# A nanobody against a thiamine-binding protein domain

The target, a thiamine-binding protein domain-containing protein (possibly one domain of it): MATVTAGFQVLPNGKDVDTDGVIPKIVEVVQNSGLTYHVGPMETVIEGSIDDVFNVIKSAQQVGIDEGASDVLTNIKLHYHKDGVSIKDKLTHVNEGMQGK

The starting nanobody: QVQLVESGGGSVQAGGSLRLSCAASGNTDSLKTMGWFRQGPGKEREGVASIYTKLDLPYYTDSVKGRFTISQDNAKNTIYLQMNSLKPEDTAMYFCAGMERYGGLIGPPENYDYWGRGTQVTVSS

This is the structural model for those sequences.
């Protein structure tokens, strides 16, 4: 089973939604999934089986709704390779000293 | 605080069915995620199924998909695990668990705040 890597961003919308309060709850789904992940300023990256990755993203969307959004826009980038793709592989050219100040 | 109490375990022949129940009491409105875990002889505790209590959104580990169904009755603050087509490898102590946060997938057991005492399920050949 090949490991996929996905970058995604859930954007909650709604008249009464507290966006600043909702985003951390959406991130809870990722943090509590047991998958390897990286929360970035523009998106969250996760790695796992394709089914696990999509189930986490689905759950993150539903949490947005549960927390008061009327709708959510979700951007997803998925990278598949028959031999697998990991976050670690994508950072092969970047070491800890190259993160910037 | 929240207390969780499992029931419905027992012995059954391979191919049989059992239904587990987990009744929650105390501050149950705080629970966002509930689930079932199991621990077989000499094995580590593993996730079986989880559900978001408000959204009724279930998730299952691969080895039980199509055979087990998690469900809930919010009026009774109870979740269930319907186990069909049981196999000897399903033999384990089954635990109900809950947390006040949103889970993702089932997640590891250390994410869960509340645990029941467990109920034994034994499946003979």

The site is mostly helical, spanning target residues Lys25 to Leu35 and Asp52 to Glu67. It mixes hydrophobic side chains, such as Leu35, Val56 and Val63, with polar and charged ones, including Asn32 and several acids.

Residues are numbered sequentially along each chain, without an antibody numbering scheme. Each design mutates the parent sequence, meaning the best so far, and is compared with it. All structures and binding changes are computed, not measured in the lab.

## CDR3 along the target's helices

The Asn111Trp variant is predicted to be a far worse binder than the parent sequence. The binder's Asn111 packs against target Asn32 and hydrogen-bonds to its backbone. With tryptophan, no reliable complex emerges, perhaps because this version of the loop cannot accommodate the large ring.

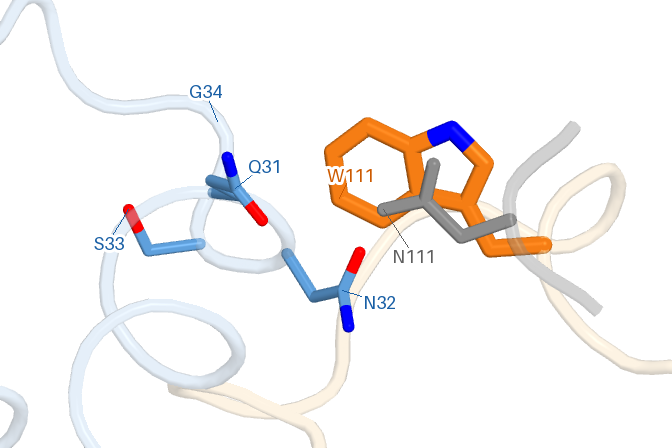
Asn111Trp beside target Asn32 and Ser33, with the old side chain gray, the new one orange and target residues blue. These views use one predicted model apiece and draw its polar contacts as dashes; some don't hold up in repeat predictions, and the text doesn't count them.

Introduced into the binder, Tyr102Val severely compromises predicted affinity. Tyr102 lies against target Lys25, Val63, Asp66 and Glu67 and hydrogen-bonds to both acids, while its backbone bonds to Glu28 and Asn32. The valine design has no dependable placement, and its side chain may be too short to span this patch.

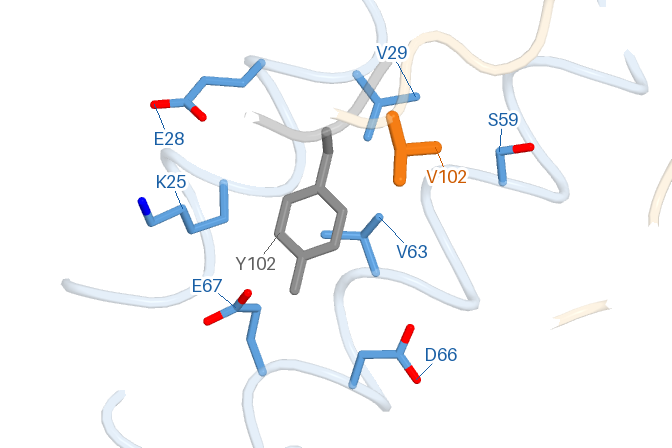
Tyr102Val among target Lys25, Val63, Asp66 and Glu67.

## CDR2 and CDR3 across the site

Once Leu55Gly is made, the modelled interaction is strengthened, and this design becomes the parent sequence. Leucine rests on target Gln62 and Asp66, which glycine only grazes. Removing it may let CDR2 settle better: the binder's Tyr52 gains contact with Gln62, and both Tyr52 and Lys54 form new hydrogen bonds to Asp66. These gains apparently outweigh the losses, which include the salt bridge from binder Lys32 to target Glu67.

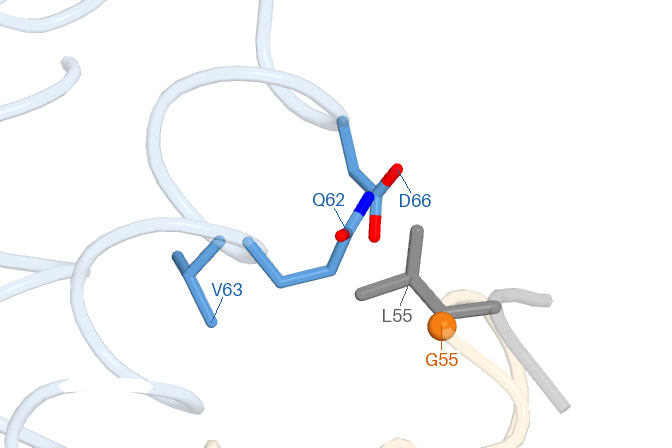
Leu55Gly beside target Gln62 and Asp66.

The Arg101Tyr mutant should bind much less avidly than the parent sequence. Arginine packs against target Glu28 and Asn32, whereas tyrosine keeps only Glu28, and the binder's Tyr102 stops packing on Glu67. A rigid ring may fit this polar spot less well than a flexible chain.

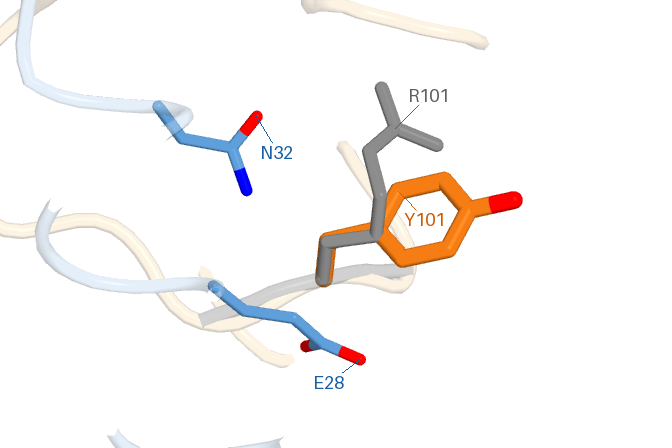
Arg101Tyr beside target Glu28 and Asn32.

With Leu105Arg, the binder's predicted hold loosens sharply. Leucine sits among target Ser33, Leu35, Asp52 and Val56. Arginine retains all four, adding a salt bridge to Asp52 and a hydrogen bond to the Ser33 backbone. Contacts alone do not explain the loss, but a long, charged group is probably costly in this partly hydrophobic patch.

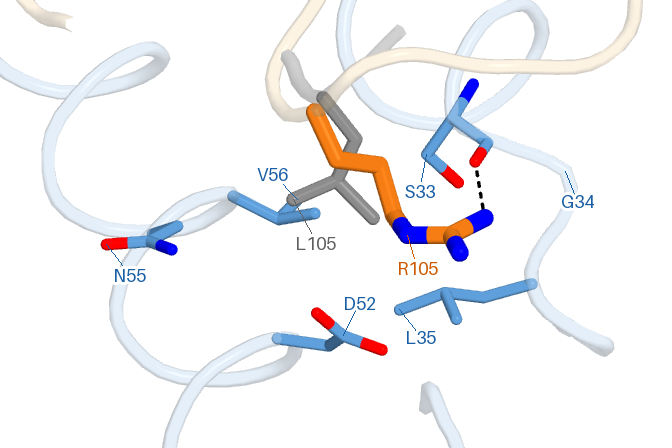
Leu105Arg among target Ser33, Leu35, Asp52 and Val56.

The Lys54His variant is modelled as a worse binder than the parent sequence. Lysine packs against target Asp66 and hydrogen-bonds to its backbone, while histidine scarcely reaches it. Being shorter and mostly uncharged, histidine likely suits this acidic edge less well, despite new CDR3 contacts elsewhere.

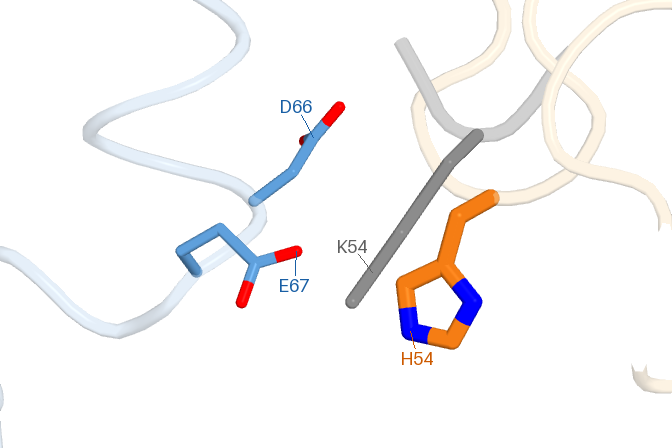
Lys54His near target Asp66 and Glu67.

Introducing Gly107Pro improves predicted affinity, and the mutation joins Leu55Gly in the parent sequence. Glycine only brushes target residues 32 to 34, but proline packs against Asn32. The binder's Gly104 gains backbone-to-backbone hydrogen bonds with target Val29 and Asn32, and its Pro108 meets target Gly34, although a few other contacts lapse. Proline restricts backbone motion, so it may hold CDR3 in a shape that fits the helix.

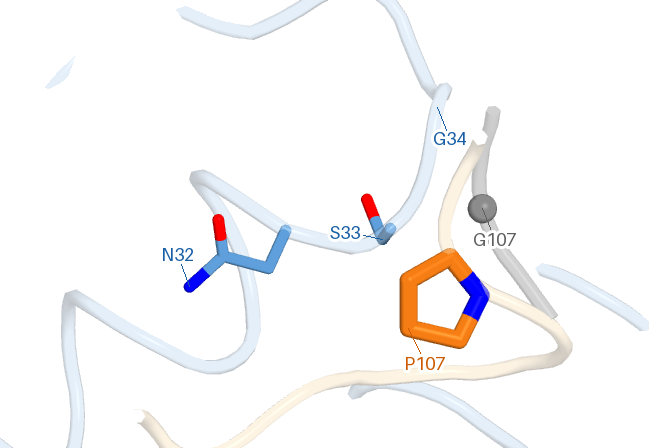
Gly107Pro beside target Asn32, Ser33 and Gly34.

## The CDR3 stretch from 101 to 105

Once Arg101Gln is made, the modelled interaction is essentially preserved, and the parent sequence keeps arginine. Glutamine packs against target Glu28, as arginine does, and adds a hydrogen bond to Asn32. Positive charge thus seems dispensable here. Together with the tyrosine result, this suggests a preference for flexible, polar side chains.

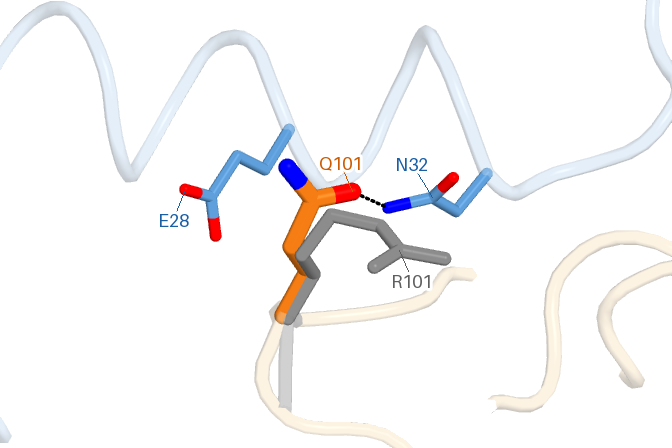
Arg101Gln beside target Glu28 and Asn32.

The Tyr102Ile mutant should bind about as well as the parent sequence, and it is not carried forward. Isoleucine keeps the packing on target Lys25, Val63 and Glu67 and both backbone hydrogen bonds. The side-chain bond to Glu67 disappears, but the binder's Tyr52 forms one instead, which may compensate. Valine fared much worse, though in a different parent, so its shorter chain may not be the whole reason.

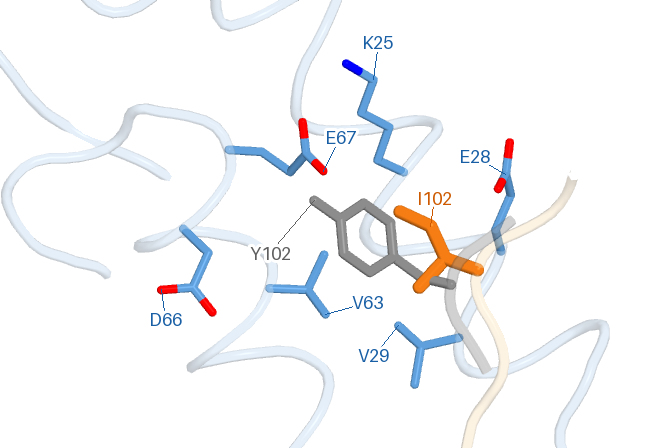
Tyr102Ile among target Lys25, Val63 and Glu67.

With Leu105Tyr, the computed hold on the target loosens greatly. Leucine contacts target Leu35, Asp52 and Val56, while tyrosine touches Asp52 and Asn55 and abandons both hydrophobic partners. The binder's Tyr59 also trades its hydrogen bond with target Asp52 for one with Ser59. Like arginine, tyrosine may be too large for leucine's place.

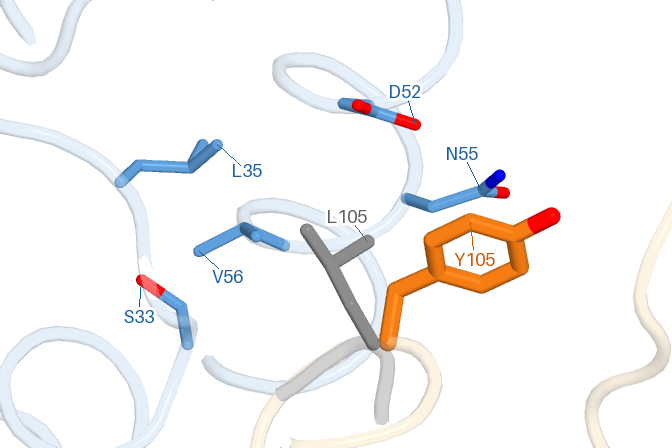
Leu105Tyr among target Leu35, Asp52, Asn55 and Val56.

The Tyr102Glu variant is expected to be a worse binder than the parent sequence. Glutamate keeps the backbone hydrogen bonds and still packs on target Lys25 and Val63, but loses tyrosine's bond to Glu67. It also brings a negative charge close to target Glu28 and Glu67, making repulsion a likely cause.

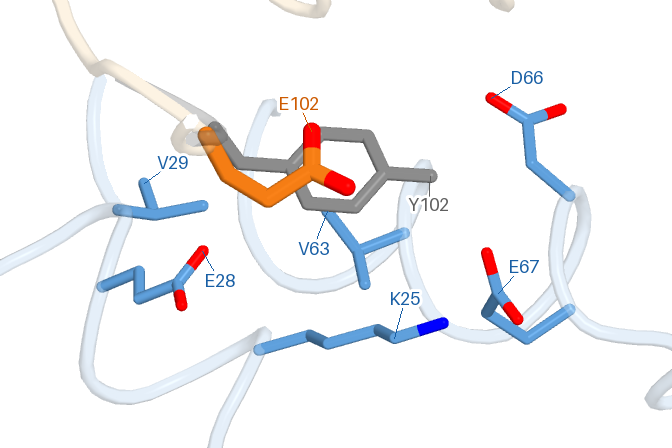
Tyr102Glu among target Lys25, Glu28, Val63 and Glu67.

Introduced into the binder, Gly103Phe drastically lowers predicted affinity. Glycine makes only glancing contact with target Val29, Asn32 and Ser59, and the phenylalanine design finds no convincing binding arrangement. The loop may lack room for a ring, or need a backbone shape that favors glycine.

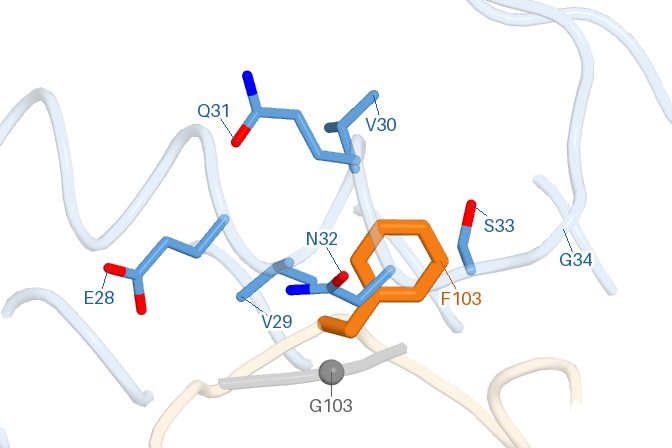
Gly103Phe laid onto the parent's pose, near target Val29 and Asn32.

## Around target Asn32 and the opposite helix

Once Asn111Trp is made in the current parent, the modelled interaction is strengthened, and the mutation is carried forward. Tryptophan gives up asparagine's hydrogen bond to target Asn32 but still packs against it. Binder Lys32 regains its salt bridge to Glu67, and Lys54 and Tyr102 add contacts with Asp66, while CDR3 loses backbone bonds to Glu28 and Val29.

The same mutation was strongly disfavored in the starting nanobody. Leu55Gly and Gly107Pro together evidently change its effect. The nearby proline may arrange the loop to accept the ring, but no design separates the two mutations' contributions.

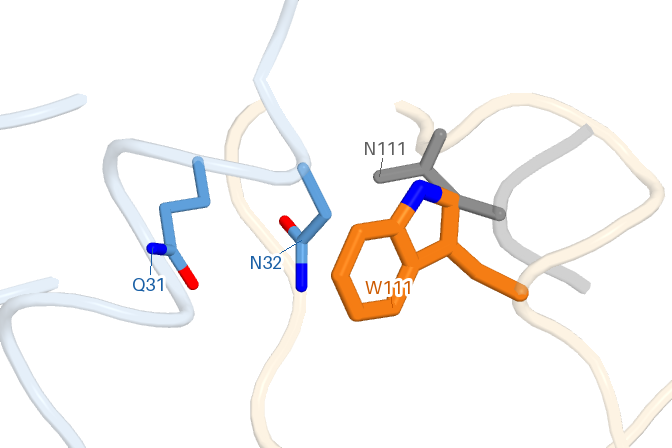
Asn111Trp beside target Gln31 and Asn32.

The Tyr102Lys mutant should bind far less avidly than the parent sequence. Tyrosine covers target Lys25, Val63, Asp66 and Glu67, and with lysine the complex cannot be placed with confidence. Nearby acids do not guarantee a home for a positive charge: lysine may cover Val63 poorly or be repelled by Lys25.

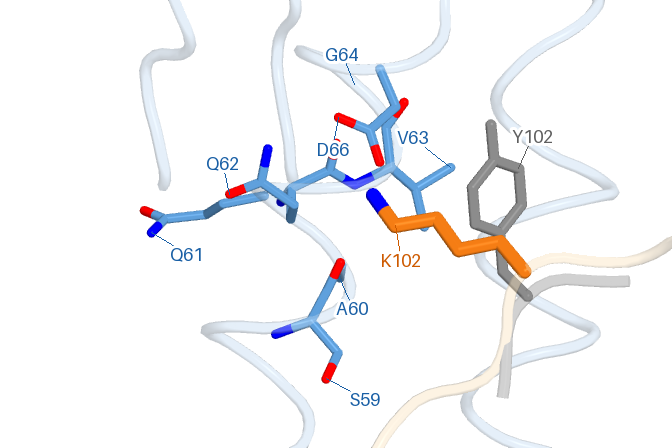
Tyr102Lys laid onto the parent's pose, near target Gln62, Val63 and Asp66.

With Leu105Phe, the predicted hold weakens dramatically. Leucine nestles among target Ser33, Leu35, Asp52, Asn55 and Val56, whereas phenylalanine yields no trustworthy complex. Since phenylalanine is also hydrophobic, size and shape offer the simplest explanation for all three replacements here.

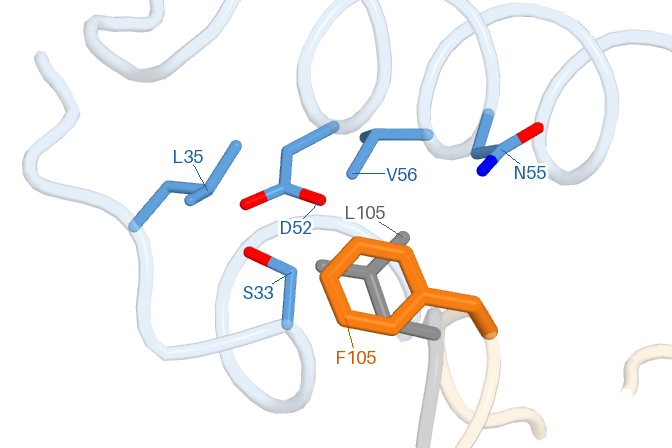
Leu105Phe among target Ser33, Leu35, Asp52, Asn55 and Val56.

The Tyr52Lys variant is predicted to bind worse than the parent sequence. The binder's tyrosine lies across target Ser59, Gln62 and Val63, while lysine merely skims Ser59. The Lys32 salt bridge to target Glu67 and the Gly55 backbone bond to target Asp66 also vanish. The broad ring probably helps seat CDR2 on this helix.

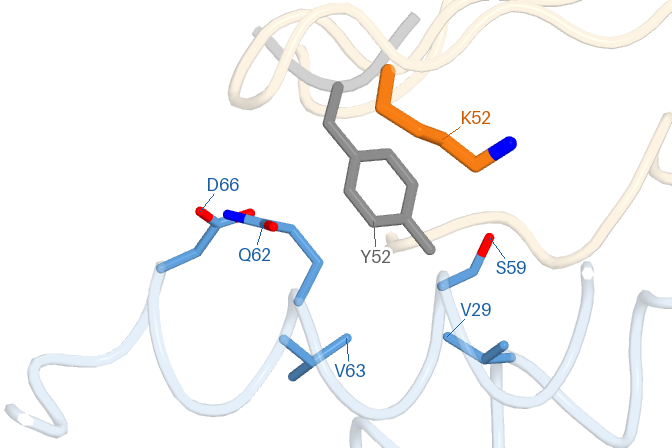
Tyr52Lys near target Ser59, Gln62 and Val63.

Introducing Gly104Leu heavily compromises computed affinity. Glycine hydrogen-bonds through its backbone to target Asn32, and the leucine design has no well-defined bound position. A side chain here probably obstructs the loop's close approach.

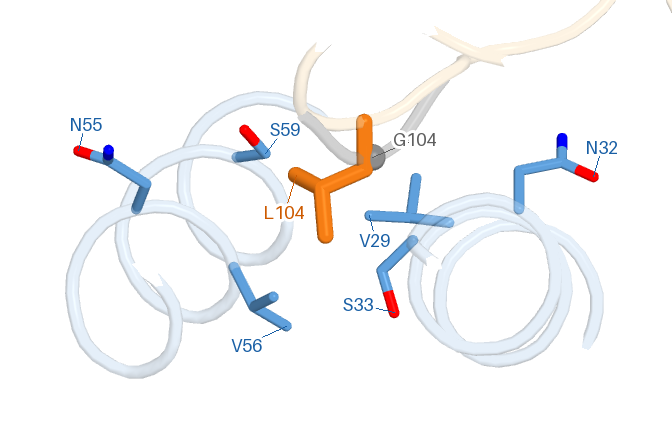
Gly104Leu among target Val29, Asn32 and Val56.

Once Tyr102Phe is made, the modelled interaction is badly undermined. Phenylalanine keeps the packing on target Lys25, Val63 and Glu67, but loses the Asp66 contact and the hydrogen bond to Glu67. The binder's Lys32 salt bridge goes too, and Tyr52 and Leu57 leave target Ser59. The hydroxyl appears important in this parent, though isoleucine managed without it in an earlier one, so it is no universal requirement.

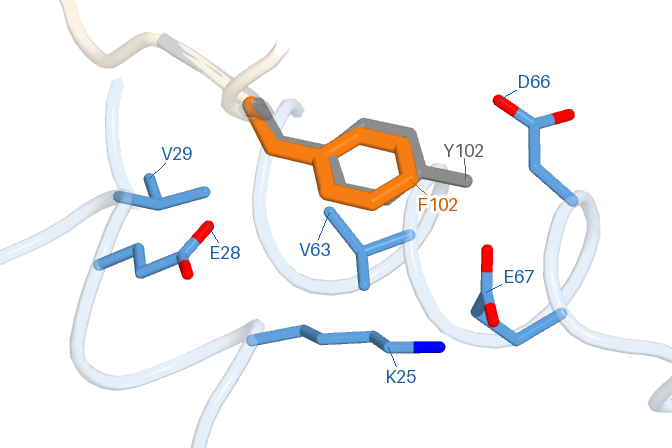
Tyr102Phe among target Lys25, Val63, Asp66 and Glu67.

## The interface as a whole

The best design carries Leu55Gly/Gly107Pro/Asn111Trp. It has a confidently modelled interface and is predicted to bind far better than the starting nanobody.

Its sequence: QVQLVESGGGSVQAGGSLRLSCAASGNTDSLKTMGWFRQGPGKEREGVASIYTKGDLPYYTDSVKGRFTISQDNAKNTIYLQMNSLKPEDTAMYFCAGMERYGGLIPPPEWYDYWGRGTQVTVSS

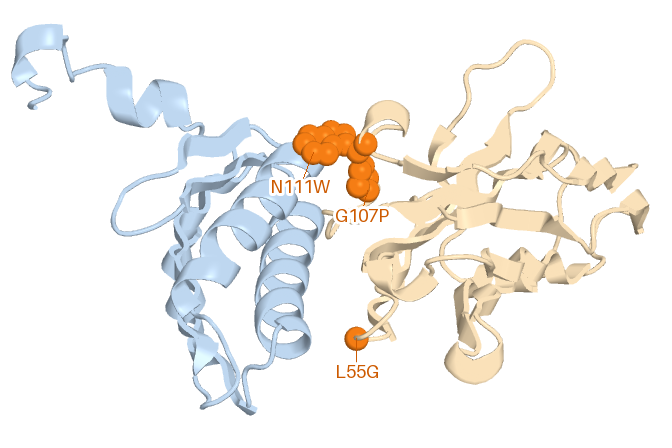
The final complex, with the target pale blue, the binder pale orange and the mutated side chains as orange spheres.

In CDR3, the predictions favor leucine at 105 against target Leu35 and Val56, and tyrosine at 102 across Lys25, Val63, Asp66 and Glu67, with isoleucine matching it in one parent. They favor glycine at 103 and 104, and flexible, polar arginine or glutamine at 101. Target Asn32 is best met by backbone hydrogen bonds and packing from Pro107 and Trp111, the tryptophan helping only with Gly55 and Pro107 already present.

In CDR2, they favor Tyr52 on the helix around target Gln62, with Lys54 and a minimal Gly55 beside target Asp66. They argue against rings at 101, bulk at 103 and 104, anything larger than leucine at 105, and lysine at 52. At 102, they disfavor either charge, and valine and phenylalanine fare poorly in the parents where they are tried.